# Substitutions in a minibinder against a zinicin-like metallopeptidase

The binder covered a surface of the zinicin-like metallopeptidase from Sediminivirga luteola formed mainly by a proline-rich loop and a neighbouring helix, where nonpolar side chains lay among charged ones. All structures and outcomes here were computed rather than measured, so real binding may differ.

Target sequence: MNDARRLRRDRRGRGLRGPLLDSVHPAARRRELVFERNYAGQLRALRRRHPELEAVRFGLQRVPVFPAGEDLPLGRVLPASEASPAHIVLFRRPIETRAQDSRELPEIIGEVLRQQVALLLGIDEDEV

Starting binder, 84 residues: MSLLEEAIELLKFLEEALKNDPSMKKYREKVYYYKAILEDIQEGGGLENSEGYAKNPEARDEALRQMIEVLKRIKKRREERLNQ

Structure prediction before any mutation:
Amino acid sequence: MNDARRLRRDRRGRGLRGPLLDSVHPAARRRELVFERNYAGQLRALRRRHPELEAVRFGLQRVPVFPAGEDLPLGRVLPASEASPAHIVLFRRPIETRAQDSRELPEIIGEVLRQQVALLLGIDEDEV
Amino acid sequence: MSLLEEAIELLKFLEEALKNDPSMKKYREKVYYYKAILEDIQEGGGLENSEGYAKNPEARDEALRQMIEVLKRIKKRREERLNQ
């Protein structure tokens, strides 16, 4: 006999709010995983060249909270303080919109990382 | 019309304008930047946790107001240019 009522209640889960734009999709999850892999790879390469970055925290957020003005930031630098180490955060979705395809993605991530590290260390991006 | 609905309508209009109006090319990066934020707001701040707008409706509404102001300004500038 049918027990859909008992098996049921959570198969759907709490869904999205009704998509007017792209919604959660298997391809969207794959893009997120690809981004994370590229980010980790670019970060490992950067840390090999600059061992001092081991003391720096590197984070990832989907988007900035409270976007404002003309800047359209792709990442953010928080310098070290008494309470916390230096912290760099990249914004995944804005970076993804800059890439024409997934092959450009590692290059753009690397470029953004170098820009943020250059700001943090007070050096030219060429030296990163 | 809700803030979310208004932002979505403006964004769709500007995306269409980007396809059909070469003078809008300079706004492409900004339009897609805001599209990414709007999609995150619509999805309830993603499937994860602390960065989501769904858990902070005041921040969500402020982001939507700022977005609407910018998108309206772009649309108005286009309309002014087309009237010349």

The binder's second helix supplied most contacts, lying against target loop residues from R62 to P73 and target helix residues R93, P94, T97 and R98. Each trial modified the best design so far, called the reference, and was compared with it.

## Trial 1: Y33I and Q42V

With Y33I and Q42V, predicted affinity fell sharply. Binder Y33 had packed against target L72, P73 and P94 and hydrogen-bonded to the P73 backbone, whereas binder Q42 only grazed the target. The variant could not be placed reliably, but losing the tyrosine seemed the likelier cause.

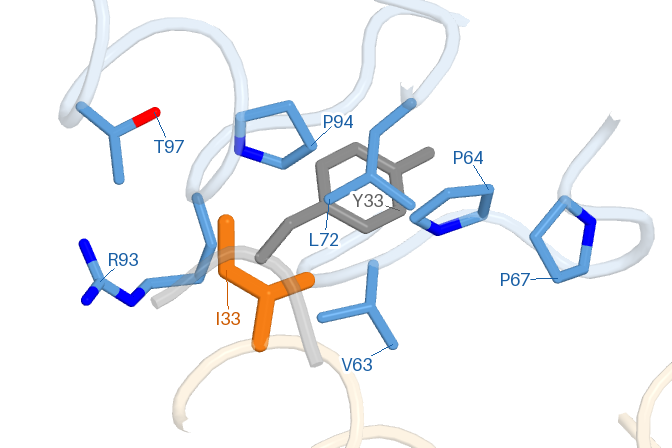
Y33I, with the old side chain gray, the new one orange, and target residues including L72 and P94 blue. Here and below, any dashes link polar atoms that lie close in one sampled model; the text follows the consensus of the predictions, so the two can differ.

## Trial 2: E39D, Q42I and Q66M

Combining E39D, Q42I and Q66M lowered predicted affinity and left the binding geometry uncertain. Binder E39 had touched target L21 and formed a salt bridge with target R93, while both glutamines were peripheral. The shorter aspartate may have reached the arginine less easily.

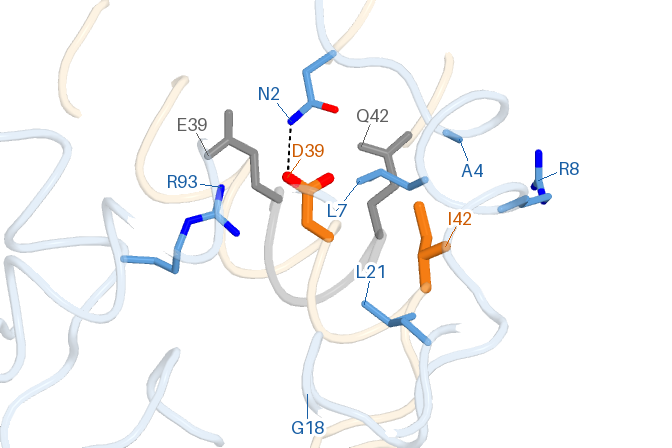
E39D and Q42I with target G18, L21 and R93.

## Trial 3: D40E and Q42A

D40E with Q42A left predicted affinity essentially unchanged, and the reference was retained. Although the binder shifted, its E40 kept the salt bridge to target R62 and the packing against V63, suggesting that either acid could serve. Binder A42 made no lasting contact.

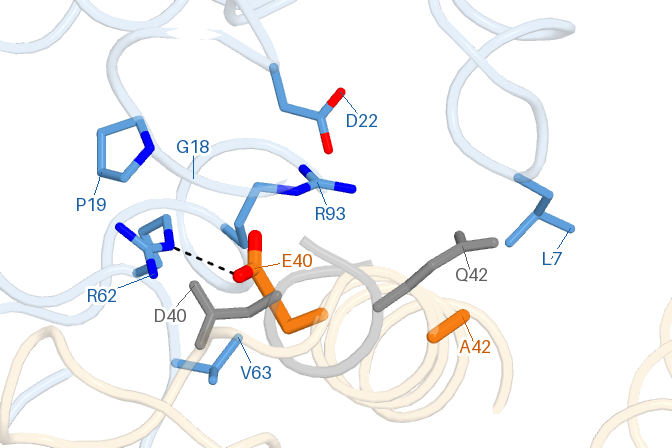
D40E and Q42A with target P19, R62 and V63.

## Trial 4: Y53L and R60K

The Y53L and R60K variant had lower predicted affinity and no dependable placement. Binder Y53 had rested on target V65 and hydrogen-bonded to the target P64 backbone, whereas binder R60 had no stable partner. Leucine's lack of a hydroxyl offered a plausible explanation.

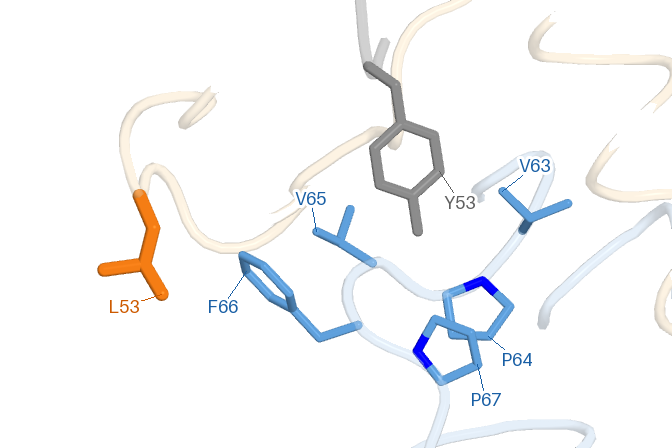
Y53L, overlaid on the reference pose, with target P64 and V65.

## Trial 5: Y34E, L47V and Q66A

After Y34E, L47V and Q66A, predicted affinity was much lower. Of the original residues, only binder Y34 had packed appreciably, against target P67. A carboxylate would probably suit that proline less than an aromatic ring, although the new contacts were unresolved.

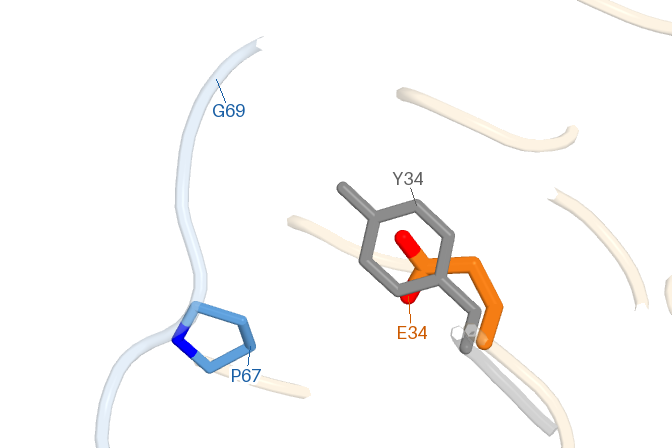
Y34E, overlaid on the reference pose, with target P67 and G69.

## Trial 6: I37M

I37M alone caused a steep fall in predicted affinity. Binder I37 had packed against target V63 and P67. No trustworthy pose emerged for methionine, which is also nonpolar but longer and more flexible, so the site may have depended on isoleucine's branched shape.

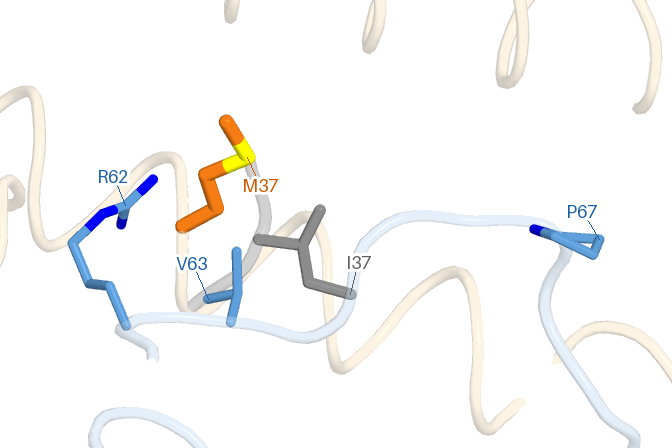
I37M with target R62, V63 and P67.

## Trial 7: A36K

A36K gave far lower predicted affinity and an uncertain complex. The methyl group of binder A36 had lain against target R93, so lysine probably brought a positive charge too near that arginine.

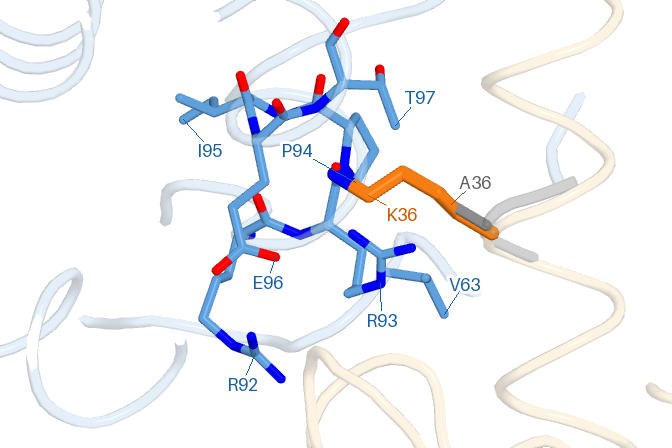
A36K, overlaid on the reference pose, with target R93, P94 and T97.

## Trial 8: E29Q, K30H and L47E

With E29Q, K30H and L47E, predicted affinity rose, and this variant became the reference. Binder Q29 still touched target R98 but lost the salt bridge to it and the contact with target L72. Binder H30 stayed against L72 and replaced lysine's salt bridge to target E70 with a hydrogen bond to that residue's backbone. Position 47 had no steady partner before or after.

As the binder moved, its Y53 gained target V63, its V70 gained target E70, and its I37 lost packing on target P67. The new seating may have outweighed the lost salt bridges, but no single substitution could be credited.

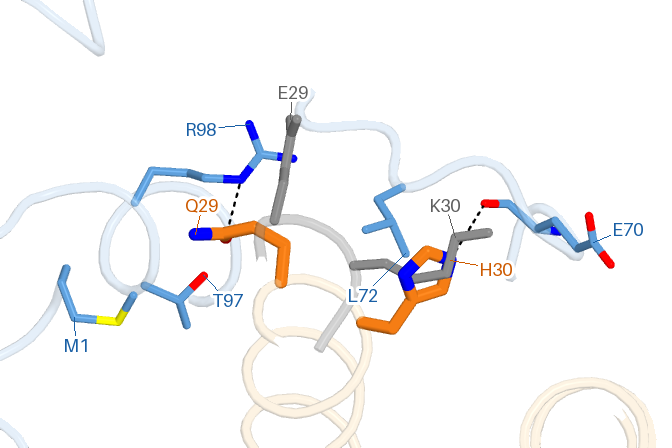
E29Q and K30H with target E70, L72 and R98.

## Trial 9: E39L and V70L

E39L and V70L together lowered predicted affinity. Binder position 39 exchanged its salt bridge with target R93 for packing on target L21, while binder L70 only brushed target G69 and E70, where valine had packed. The shifted binder gained further contacts with L21, which apparently did not compensate.

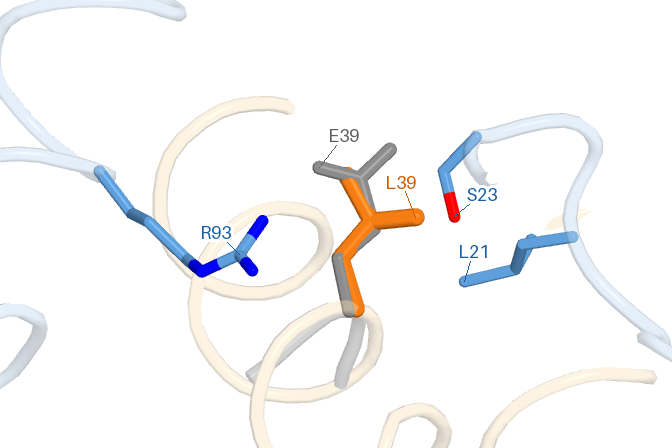
E39L with target L21 and R93, the old binder overlaid on the new pose.

## Trial 10: Y33V and E39W

For Y33V with E39W, predicted affinity fell. Binder V33 touched target P64, L72 and P94 but lacked tyrosine's hydrogen bond to the P73 backbone. Binder W39 lay against target R93 without pairing with its charge. Either polar loss could have mattered, as could packing lost at target V63 and P67 when the binder moved.

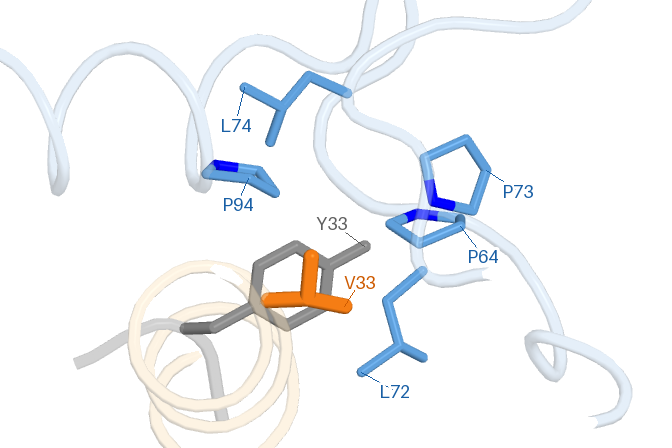
Y33V with target P64, L72, P73 and P94.

## Trial 11: A36L and Q66N

A36L and Q66N gave higher predicted affinity, and both were carried forward. Where alanine had touched only target R93, binder L36 also reached P94 and T97, plausibly filling space without lysine's charge. Binder N66 packed against target P67 and A68 and hydrogen-bonded to the G69 backbone, on a loop that glutamine had merely skimmed.

In the adjusted pose, binder E47 gained a salt bridge to target R62, while binder E39 lost its bridge to target R93. The two substitutions' contributions could not be separated.

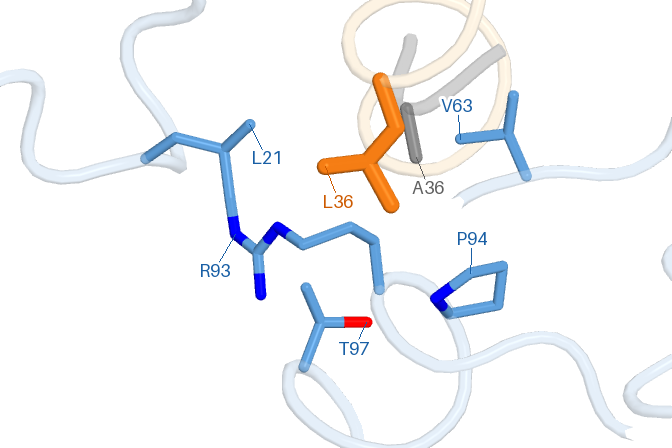
A36L with target R93, P94 and T97.

## Trial 12: R77N

R77N made predicted affinity fall steeply. Binder R77, on the third helix, had formed a salt bridge with target E70, whereas the short, neutral asparagine found no partner. Losing that pair probably drove the result, although the bridge from binder E47 to target R62 also broke as the pose changed.

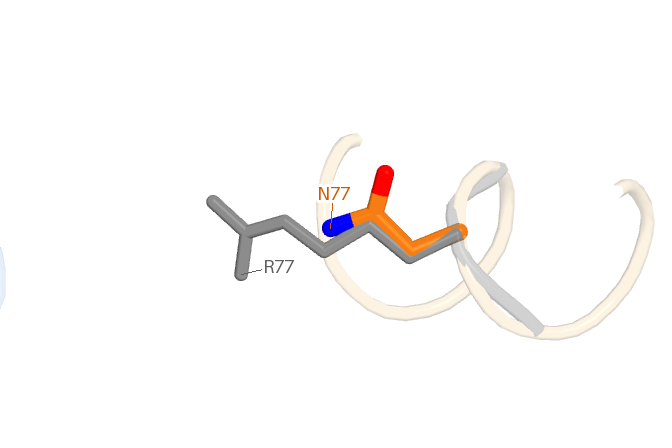
R77N, the old binder overlaid on the new pose, with no target residue near enough to draw.

## Trial 13: Y53F and A63F

Y53F with A63F gave much lower predicted affinity, and the complex could not be modelled confidently. Binder F53 lacked the hydroxyl that had presumably bonded to the target P64 backbone, and binder F63 added bulk where alanine had met target P67. Either change could have been responsible.

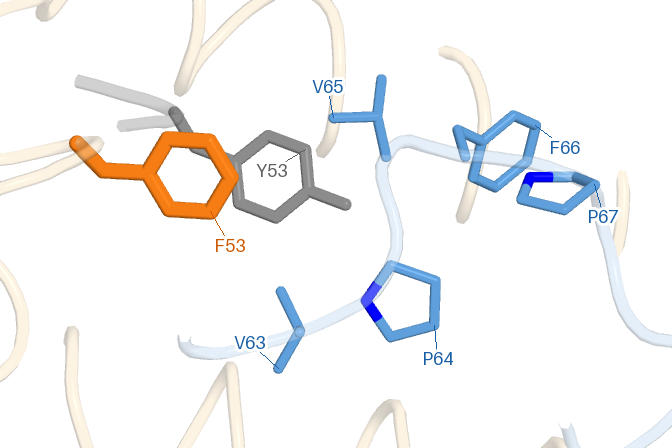
Y53F with target V63, P64 and V65.

## Trial 14: L36W, G45W and A59W

On introducing L36W, G45W and A59W, predicted affinity fell greatly. Binder L36 had fitted against the target helix, the binder G45 backbone had hydrogen-bonded to target R62, and binder A59 had touched target F66. Bulky indole rings may have crowded these sites, though no reliable pose showed how.

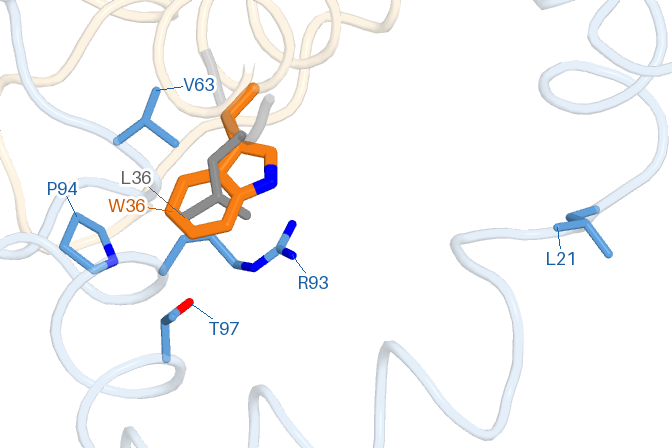
L36W with target R93, P94 and T97.

## Trial 15: E43D

E43D lowered predicted affinity. Binder E43 had made no steady contact, and D43 only grazed target R62. However, the binder shifted and its E47 lost the salt bridge to R62, suggesting an indirect cost.

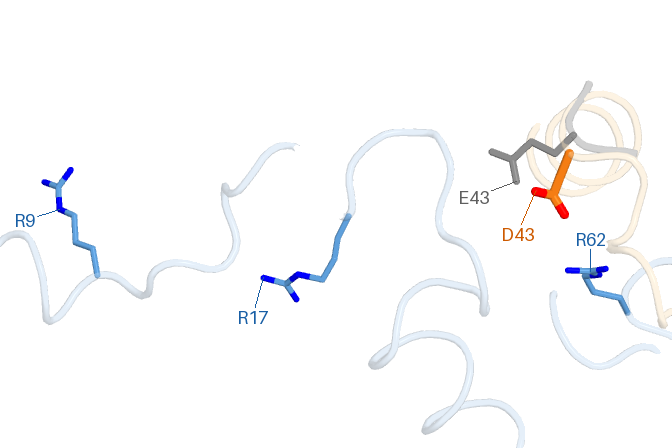
E43D with target R9, R17 and R62.

## Trial 16: Y32V

With Y32V, predicted affinity rose, and the variant became the reference. Binder Y32 had by then lost steady contact with the target, whereas valine packed against target T97. The salt bridge from binder E39 to target R93 also returned. The compact side chain probably fitted better beside the target helix.

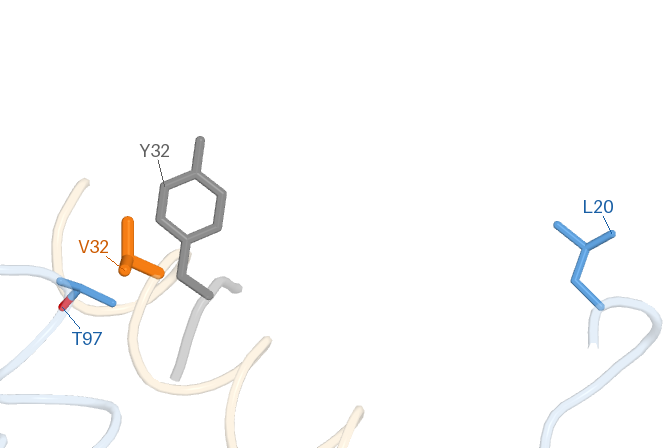
Y32V with target L20 and T97.

## Trial 17: H30F, I37E and E43Y

H30F, I37E and E43Y produced far lower predicted affinity and no credible placement. Phenylalanine could not reproduce the hydrogen bond from binder H30 to the target E70 backbone, and binder E37 put a charge near nonpolar target V63, P64 and P67, which isoleucine had lightly touched. Both seemed likelier causes than replacing binder E43, which had no steady partner.

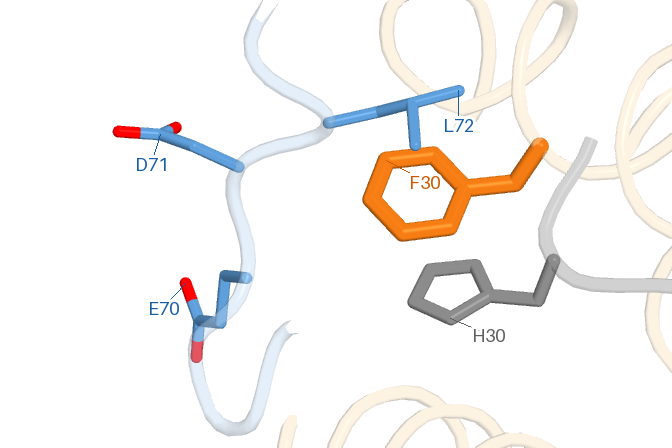
H30F with target E70, D71 and L72.

## The final design

The best design came from trial 16 and carried E29Q, K30H, Y32V, A36L, L47E and Q66N. Its predicted affinity was far higher than that of the starting binder, and its interface was modelled with confidence.

Final sequence: MSLLEEAIELLKFLEEALKNDPSMKKYRQHVVYYKLILEDIQEGGGEENSEGYAKNPEARDEALRNMIEVLKRIKKRREERLNQ

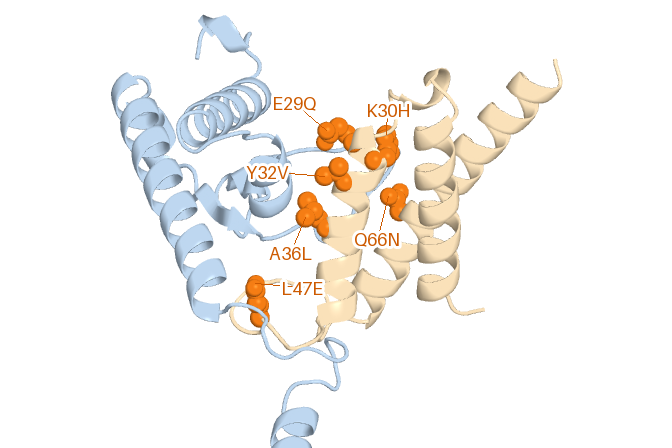
The final complex, with the target pale blue, the binder pale orange and the substituted side chains as orange spheres.

## What the predictions favored

Against the target helix, the predictions favored moderately sized nonpolar side chains: binder V32 on T97, and binder L36 across R93, P94 and T97. Along the target loop, they favored residues that both packed and hydrogen-bonded to backbone, namely binder H30, Y33, Y53 and N66, with small alanines at binder positions 59 and 63 against target F66 and P67.

Complementary charges completed the interface. Binder E39 paired with target R93, binder D40 and E47 with target R62, and binder R73 and R77 with target E70. Glutamate also appeared acceptable at position 40.

Single substitutions argued against lysine at binder position 36, methionine at 37, aspartate at 43 and asparagine at 77. Combined substitutions argued more tentatively against replacing binder Y33, Y34, E39 or Y53, or placing large aromatic rings at positions 36, 45, 59 and 63.